# Shaping a nanobody interface with a HIT domain-containing protein

The target, a HIT domain-containing protein: MVDDCIFCKIIAGDIPSSKVYEDEEILAFLDISQVTPGHTLVVPKKHARNLLEMDETATAQLFARVSKVAKKVEAATQAKGMNIISNMEEVSGQTVFHTHIHIIPRYSDQDELAISFTEHEPNFDQLATLADKIQNS

The starting nanobody, numbered sequentially along its chain: QVQLVESGGGLVQPGGSLRLSCAASGSSFKDLLMGWYRQAPGEQRESVASMYDNGLAFYADSVKGRFTISRDNAKNTVALQMNSLKPEDTAVYYCHAIVLERGRSVDYWGQGTQVTVSS

The two are predicted to dock like this:
């Protein structure tokens, strides 16, 4: 369980990392892939599979530090923008099952991060039905 | 089944050098991280040097500047060049690898090779 999680091992110091921020609840370290220069991971020290398993207090603590770390990364890299990404479950690209938030600095529209969407024609009755379903879940 | 086999240990005088090597065997071995730990009698096992599969290396403060880790991904080997050896470097040295399998980390350890630094 926790002992088979690579991010828990990084948090414990059992595996080395390039750390950029640490406090009692949170560790931030550089992603070794460096999708763009300064690509950073922010992880809660308390193990959770992803954001869907985290309570509101832990989630608030995490995102307060994501903002703090993003400011530090922007200042150090002079990034012109940033993407904040968290993948939840394999279908969305999650491969390490410990909550982590990517901070990916952006420098141009020719970066090596590509995000694309396929938009659909709106269906206002379906939107209303889906919104009601979500509200009542 | 992954097996890690160390070689290159032995007895050396202070100031001398040794080169440790570790080969990983097993089908479809693809590691995230390989490295070296050591354990002296009565002490806890400690990290000495590690290298990610992309070549990024880390060292314990006590060995920086004296030890160099390298790897050959085509042969699934990792080596530790140990220079300017001191009596305090005397320990059993263990090869270590971490593999990600279905989102979980799996540790593999070698059997260890003795390094003794003594006049």
């Amino acid at each position: 369980m926790v002992d088979d999680c690579i991010f828990c091992k990084i948090i414990a110091g059992d595996i080395p990392s390039s750390k950029v921020y640490e406090d009692e609840e949170i560790l931030a370290f550089l992603d070794i892939s460096q999708v763009t220069p300064g690509h950073t991971l922010v992880v809660p020290k308390k193990h959770a599979r992803n954001l869907l398993e985290m309570d509101e207090t832990a989630t608030a603590q995490l995102f307060a530090r994501v903002s703090k770390v993003a400011k530090k990364v922007e200042a150090a890299t002079q990034a012109k923008g940033m993407n904040i990404i968290s993948n939840m479950e394999e279908v969305s690209g999650q491969t390490v099952f410990h909550t982590h938030i990517h901070i990916i600095p952006r420098y141009s529209d020719q970066d090596e991060l590509a995000i694309s969407f396929t938009e659909h024609e709106p269906n206002f009755d379906q939107l209303a039905t889906l919104a009601d379903k979500i509200q009542n879940s | 089944q992954v097996q890690l086999v160390e070689s290159g240990g032995g007895l050396v005088q202070p100031g001398g050098s040794l080169r440790l090597s570790c080969a990983a065997s097993g089908s479809s071995f693809k590691d995230l991280l390989m490295g070296w730990y050591r354990q002296a009698p009565g002490e806890q096992r400690e990290s000495v040097a590690s290298m990610y599969d992309n070549g990024l290396a880390f060292y314990a403060d006590s060995v920086k500047g004296r030890f160099t880790i390298s790897r050959d991904n085509a042969k699934n080997t990792v080596a530790l060049q140990m220079n300017s050896l001191k009596p305090e470097d005397t320990a059993v040295y263990y090869c270590h690898a971490i593999v990600l399998e279905r989102g979980r980390s799996v540790d593999y350890w070698g059997q260890g090779t003795q390094v003794t630094v003594s006049s």

Every structure and every effect on binding described here came from computation, not from experiment.

## The CDR3 and CDR1 contacts

The first trial swapped the nanobody's leucine 33 to phenylalanine, glycine 103 to histidine and aspartate 107 to phenylalanine. Computed binding went down relative to the parent, meaning the best design so far. Leu33 in CDR1 had rested against target Ile15. In CDR3, Gly103 had grazed target Thr95, Val96 and Phe97, and Asp107 had formed a salt bridge with target Lys9. The variant could not be placed reliably, but phenylalanine has no charge with which to keep that bridge.

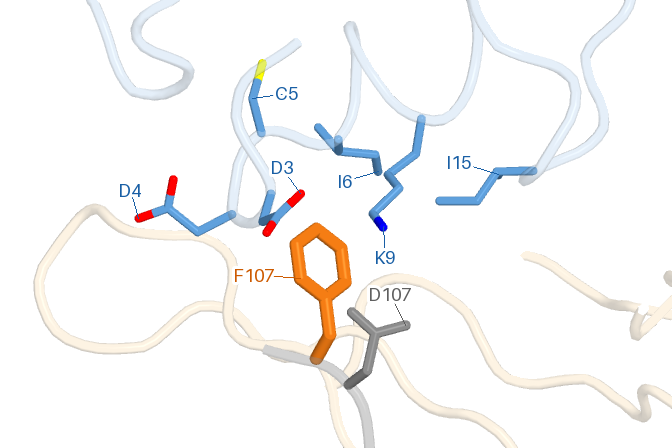
Aspartate 107 to phenylalanine near target Lys9, with the old side chain gray, the new one orange and target residues blue. Each close-up shows one of several predicted models, with close polar atoms joined by dashes; the text follows the consensus of the predictions, so the two can differ.

Trial 2 changed arginine 104 to lysine and serine 105 to tryptophan, both in CDR3, and underperformed in silico. Arg104 had made a salt bridge with target Asp4. Ser105 had hydrogen-bonded to the target's Asp4 backbone and Lys9 while touching Ile6. The new contacts were uncertain, although a bulky indole could hardly reproduce the bonds of a small hydroxyl.

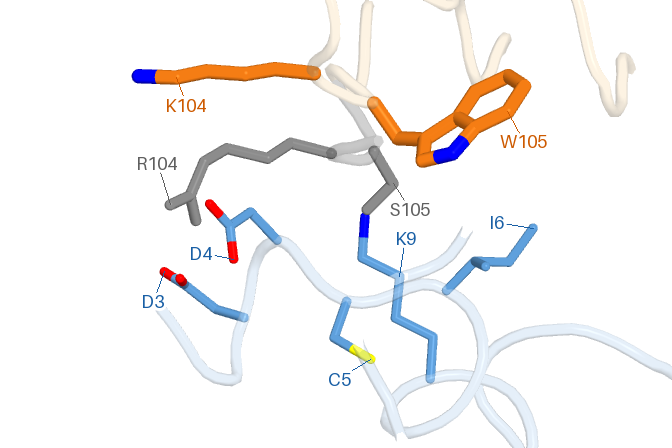
Serine 105 to tryptophan and arginine 104 to lysine, overlaid on the parent's pose near target Asp4, Ile6 and Lys9.

With leucine 33 to tyrosine in CDR1 and asparagine 54 to aspartate in CDR2, computed binding fell in trial 3. Leu33 had met target Ile15, and Asn54 had hydrogen-bonded to the backbone of target Ile32. No dependable pose emerged. The ring may have fitted poorly, or aspartate may have lacked a needed hydrogen-bond donor.

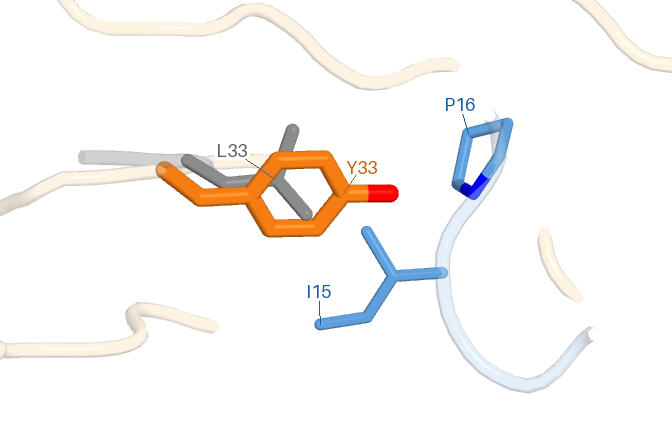
Leucine 33 to tyrosine beside target Ile15 and Pro16.

Trial 4 combined glycine 103 to methionine with serine 105 to tyrosine, and the variant underperformed the parent in silico. Its placement was unresolved. Both swaps enlarged small CDR3 residues, possibly crowding the target loop around Val96 or disturbing Ser105's bonds to target Asp4 and Lys9. The starting design remained the parent.

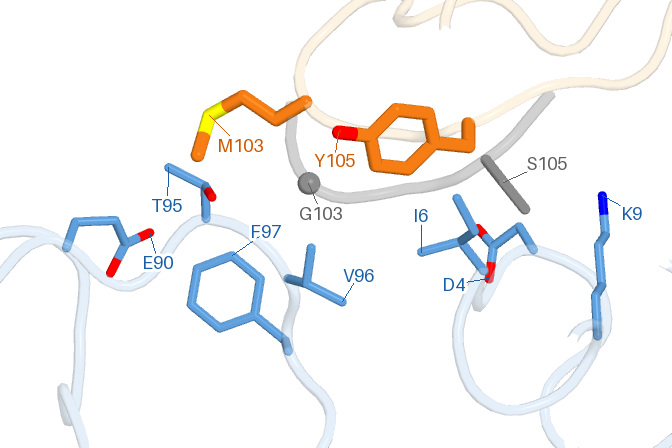
Serine 105 to tyrosine and glycine 103 to methionine, with target Asp4, Lys9, Val96 and Phe97.

## CDR2 and the nonpolar patch

Trial 5 swapped lysine 30 to arginine, asparagine 54 to threonine and valine 99 to threonine. Computed binding went up, and all three were carried forward. Positions 30 in CDR1 and 99 in CDR3 had no lasting target contact before or after. In CDR2, position 54 traded its hydrogen bond to the backbone of target Ile32 for packing against that residue. Threonine's methyl group plausibly suited this nonpolar neighbor, although its contribution was not isolated.

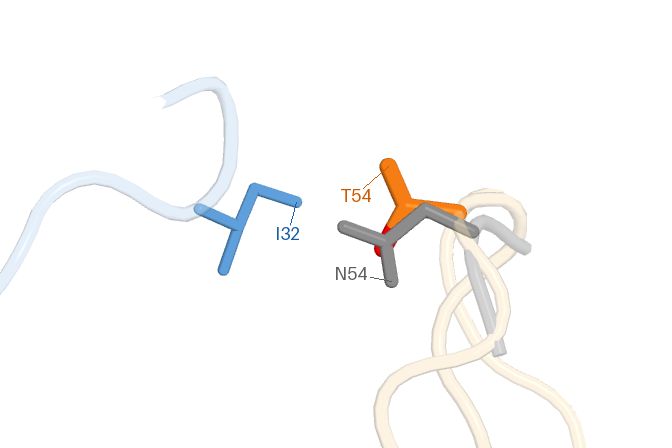
Asparagine 54 to threonine beside target Ile32.

Trial 6 introduced tyrosine 52 to isoleucine, leucine 100 to valine and arginine 104 to lysine. Computed binding dropped sharply. Tyr52 in CDR2 had hydrogen-bonded to the target's Pro16 backbone and leaned on its Ile32, while in CDR3 Leu100 had met target Val96 and Arg104 had paired with target Asp4. The variant had no trustworthy pose, but isoleucine lacks tyrosine's hydroxyl, and valine reaches less far than leucine.

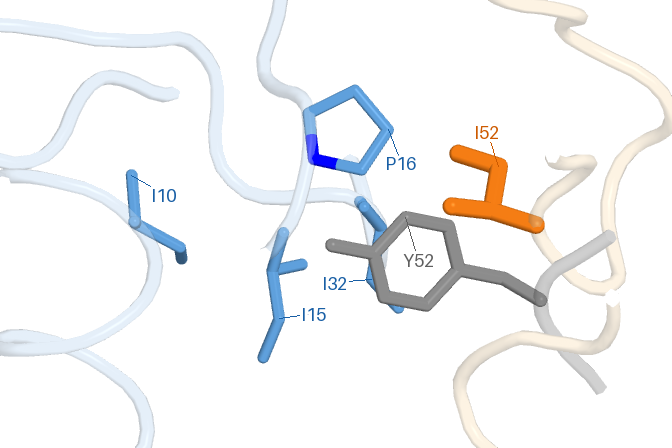
Tyrosine 52 to isoleucine among target Ile10, Ile15, Pro16 and Ile32.

In trial 7, leucine 32 to tyrosine and leucine 33 to glutamine gave a design that greatly underperformed in silico. These CDR1 leucines had covered target Ile6 and Ile15, respectively. Where their replacements sat was unclear. One possible cost was the polar amide of glutamine facing the hydrocarbon side chain of target Ile15.

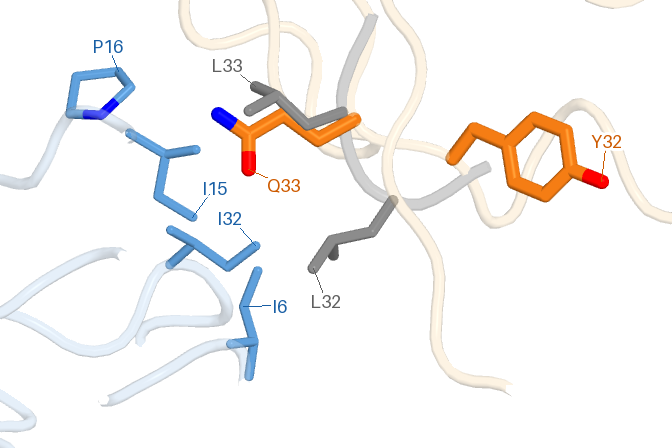
Leucine 33 to glutamine and leucine 32 to tyrosine, overlaid on the parent's pose near target Ile6, Ile15 and Ile32.

Trial 8 paired leucine 32 to valine with isoleucine 98 to lysine, and computed binding went down steeply. Leu32 had touched target Ile6, and Ile98 in CDR3 had lain against target Ile6 and Ile15. Without a reliable new pose, the cause could only be inferred: valine shortened a packing side chain, while lysine brought positive charge to a greasy patch near target Lys9.

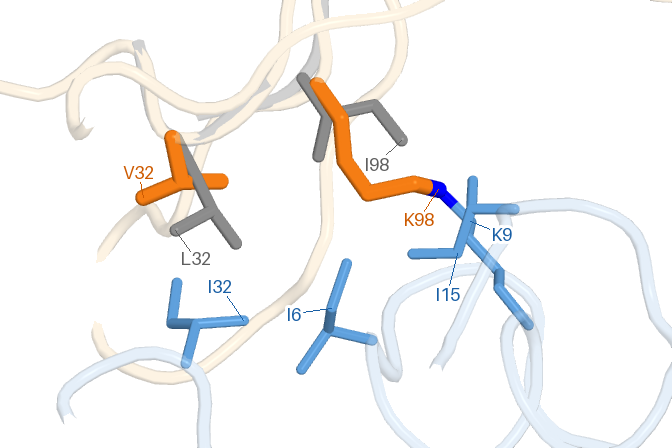
Isoleucine 98 to lysine and leucine 32 to valine, overlaid on the parent's pose near target Ile6, Lys9 and Ile15.

Trial 9 changed leucine 56 to tryptophan, phenylalanine 58 to histidine and isoleucine 98 to glutamine. It underperformed by a wide margin in silico. In CDR2, Leu56 had only brushed target Ile32, whereas Phe58 had covered target Pro16 and Ser17. The variant's contacts could not be established. More polar residues at 58 and 98 may have been poor partners for the target's proline and isoleucines.

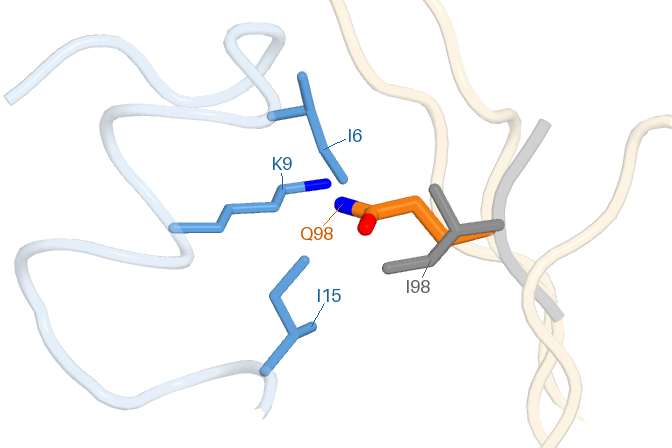
Isoleucine 98 to glutamine, overlaid on the parent's pose near target Ile6, Lys9 and Ile15.

Trial 10 made three CDR2 swaps: serine 50 to threonine, tyrosine 52 to aspartate and aspartate 53 to glycine. Computed binding fell far below the parent's. Ser50 and Asp53 had made only glancing contact with target Pro16 and Ile32, respectively, while Tyr52 had engaged both. The pose was uncertain, but exchanging that ring for a short, charged side chain was a plausible cost.

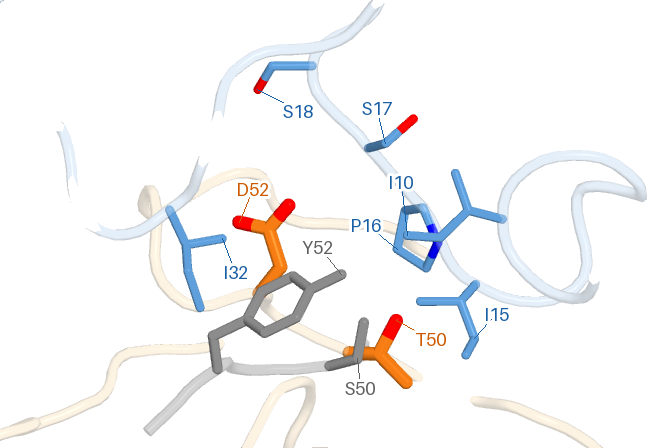
Tyrosine 52 to aspartate and serine 50 to threonine near target Ile15, Pro16 and Ile32.

Trial 11 combined phenylalanine 29 to serine with aspartate 53 to tyrosine. The variant greatly outperformed the parent in silico and replaced it. Position 29 in CDR1 held no steady contact in either form. Tyr53, however, settled against target Ile32, which aspartate had scarcely reached. An aromatic face probably suited isoleucine better than a carboxylate did, though an indirect effect of Ser29 could not be excluded.

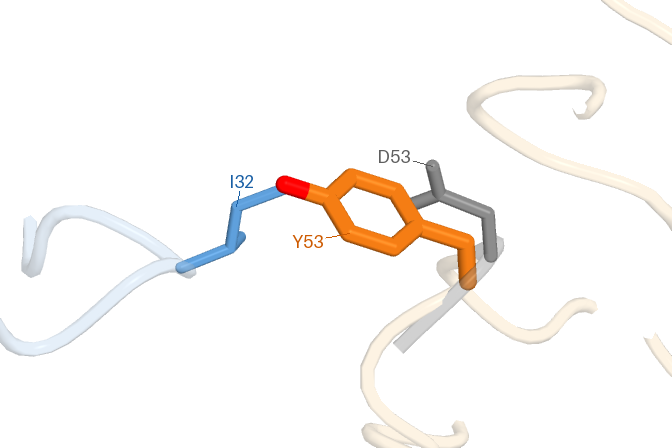
Aspartate 53 to tyrosine beside target Ile32.

## The loops and their margins

After leucine 33 to asparagine and arginine 102 to lysine in trial 12, computed binding went down sharply. Leu33 had still packed against target Ile15, while Arg102 in CDR3 had merely skimmed target Phe97. No convincing arrangement was found for the variant. Asparagine is near leucine in size but polar, so the result was consistent with a need for nonpolar packing at 33.

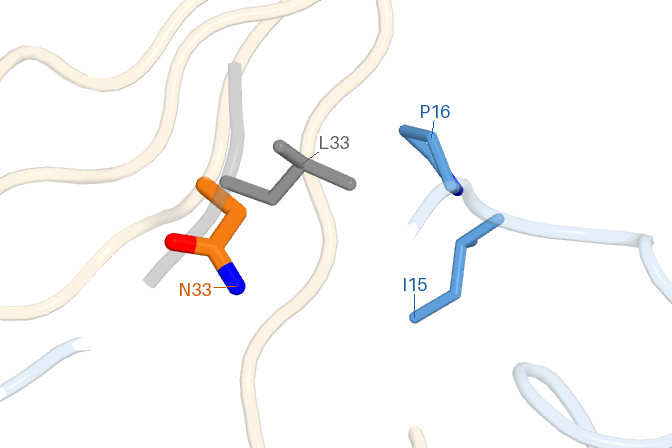
Leucine 33 to asparagine, overlaid on the parent's pose beside target Ile15 and Pro16.

Trial 13 swapped leucine 56 to valine, arginine 104 to asparagine and serine 105 to methionine. The design heavily underperformed in silico. Leu56 had lightly touched target Ser18 and Ile32, Arg104 had lain against target Asp4, and Ser105 had bonded to target Asp4 and Lys9. The new geometry was unresolved, but losing both the positive charge and the hydroxyl probably left CDR3 less suited to this polar site.

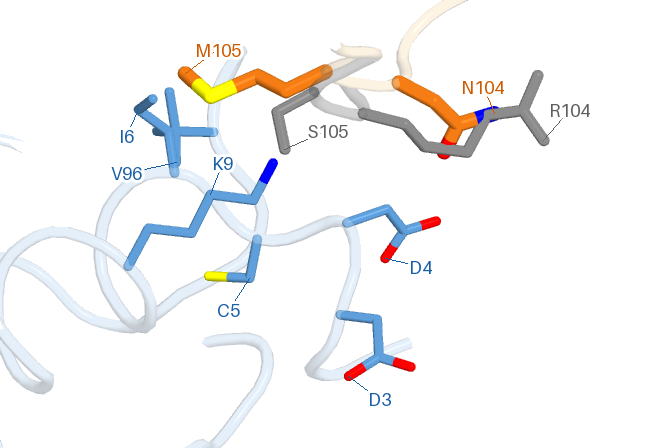
Serine 105 to methionine and arginine 104 to asparagine, overlaid on the parent's pose near target Asp4, Ile6 and Lys9.

Trial 14 changed serine 29 to aspartate and aspartate 31 to proline in CDR1. Computed binding rose, and both swaps were kept. Neither position steadily touched the target before or after, so contacts did not explain the gain. Proline restricts backbone motion and might have steadied the loop.

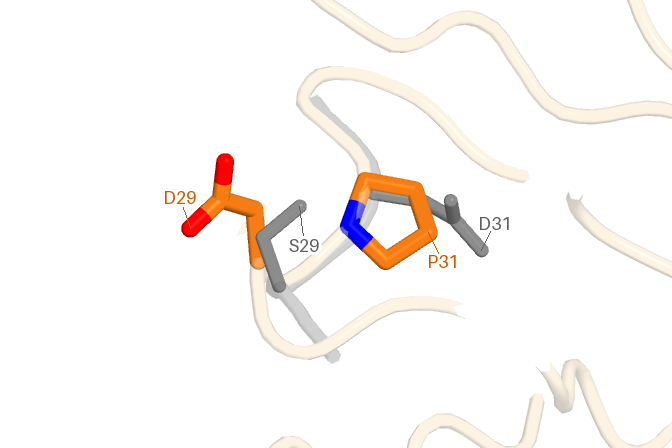
Serine 29 to aspartate and aspartate 31 to proline, with no target residue near enough to be drawn.

## Around the target's Ile6, Pro16 and Ile32

Trial 15 introduced phenylalanine 58 to tryptophan and isoleucine 98 to methionine, and computed binding dropped steeply. Trp58 kept the contact with target Pro16 but lost target Ser17. Met98 reached target Ile6, Lys9 and Ile15, whereas Ile98 in this parent had met only Ile15. Broader contact thus did not guarantee a gain. The larger ring may have fitted less well, or flexible methionine may have been costlier to hold in place.

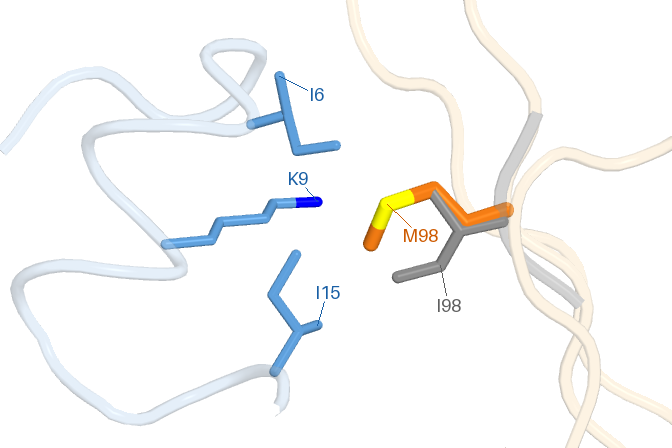
Isoleucine 98 to methionine among target Ile6, Lys9 and Ile15.

Trial 16 combined leucine 32 to tyrosine, serine 50 to threonine and leucine 56 to valine. It outperformed the parent in silico, and all three swaps were retained. The nanobody's Tyr32 kept the contact with target Ile6 and also reached target Ile32. Thr50 and Val56 turned marginal contacts into packing against target Pro16 and Ile32, respectively. Elsewhere, Thr54 gained a hydrogen bond to the target's Ile32 backbone, Ile98 lost target Ile15 but gained target Lys9, and Ser105 lost its bond to that lysine. The added packing presumably outweighed the losses. Each swap had earlier appeared in a design that greatly underperformed in silico, showing how a combined result can mislead about its parts.

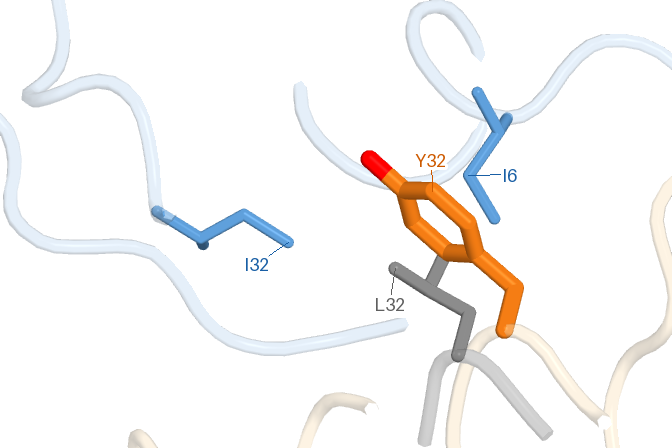
Leucine 32 to tyrosine with target Ile6 and Ile32.

## The whole interface

The design from trial 16 was the best overall and far outperformed the starting nanobody in silico. It carried the new residues Asp29, Arg30, Pro31, Tyr32, Thr50, Tyr53, Thr54, Val56 and Thr99, and its interface was predicted with confidence.

Its sequence: QVQLVESGGGLVQPGGSLRLSCAASGSSDRPYLMGWYRQAPGEQRESVATMYYTGVAFYADSVKGRFTISRDNAKNTVALQMNSLKPEDTAVYYCHAITLERGRSVDYWGQGTQVTVSS

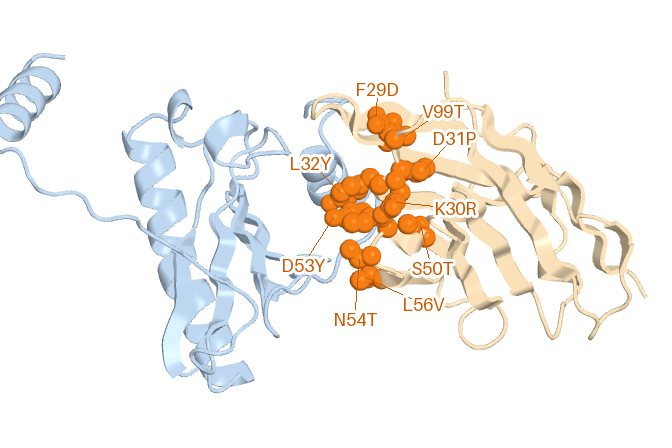
The final complex, with the target pale blue, the nanobody pale orange and side chains that differ from the start as orange spheres.

The predictions favored aromatic and compact branched side chains over the target's nonpolar surface. The nanobody's Tyr32, Tyr52, Tyr53, Thr54 and Val56 gathered around target Ile32, while Thr50 and Phe58 covered target Pro16. Leu33 met target Ile15, and Tyr32, Ile98 and Leu100 met target Ile6. Tyr52 and Thr54 also supplied hydrogen bonds to the target backbone.

At the polar edge, the predictions favored the original CDR3 chemistry: a small, hydrogen-bonding Ser105 against the target's Asp4 backbone, positive Arg104 opposite that aspartate, and negative Asp107 opposite target Lys9.

They disfavored designs with bulk at nanobody position 105, polar or aromatic replacements for Leu33, loss of the Tyr52 ring, or substitutions for Phe58 and Ile98. Because every trial combined swaps, each of these preferences remained an inference about the individual position.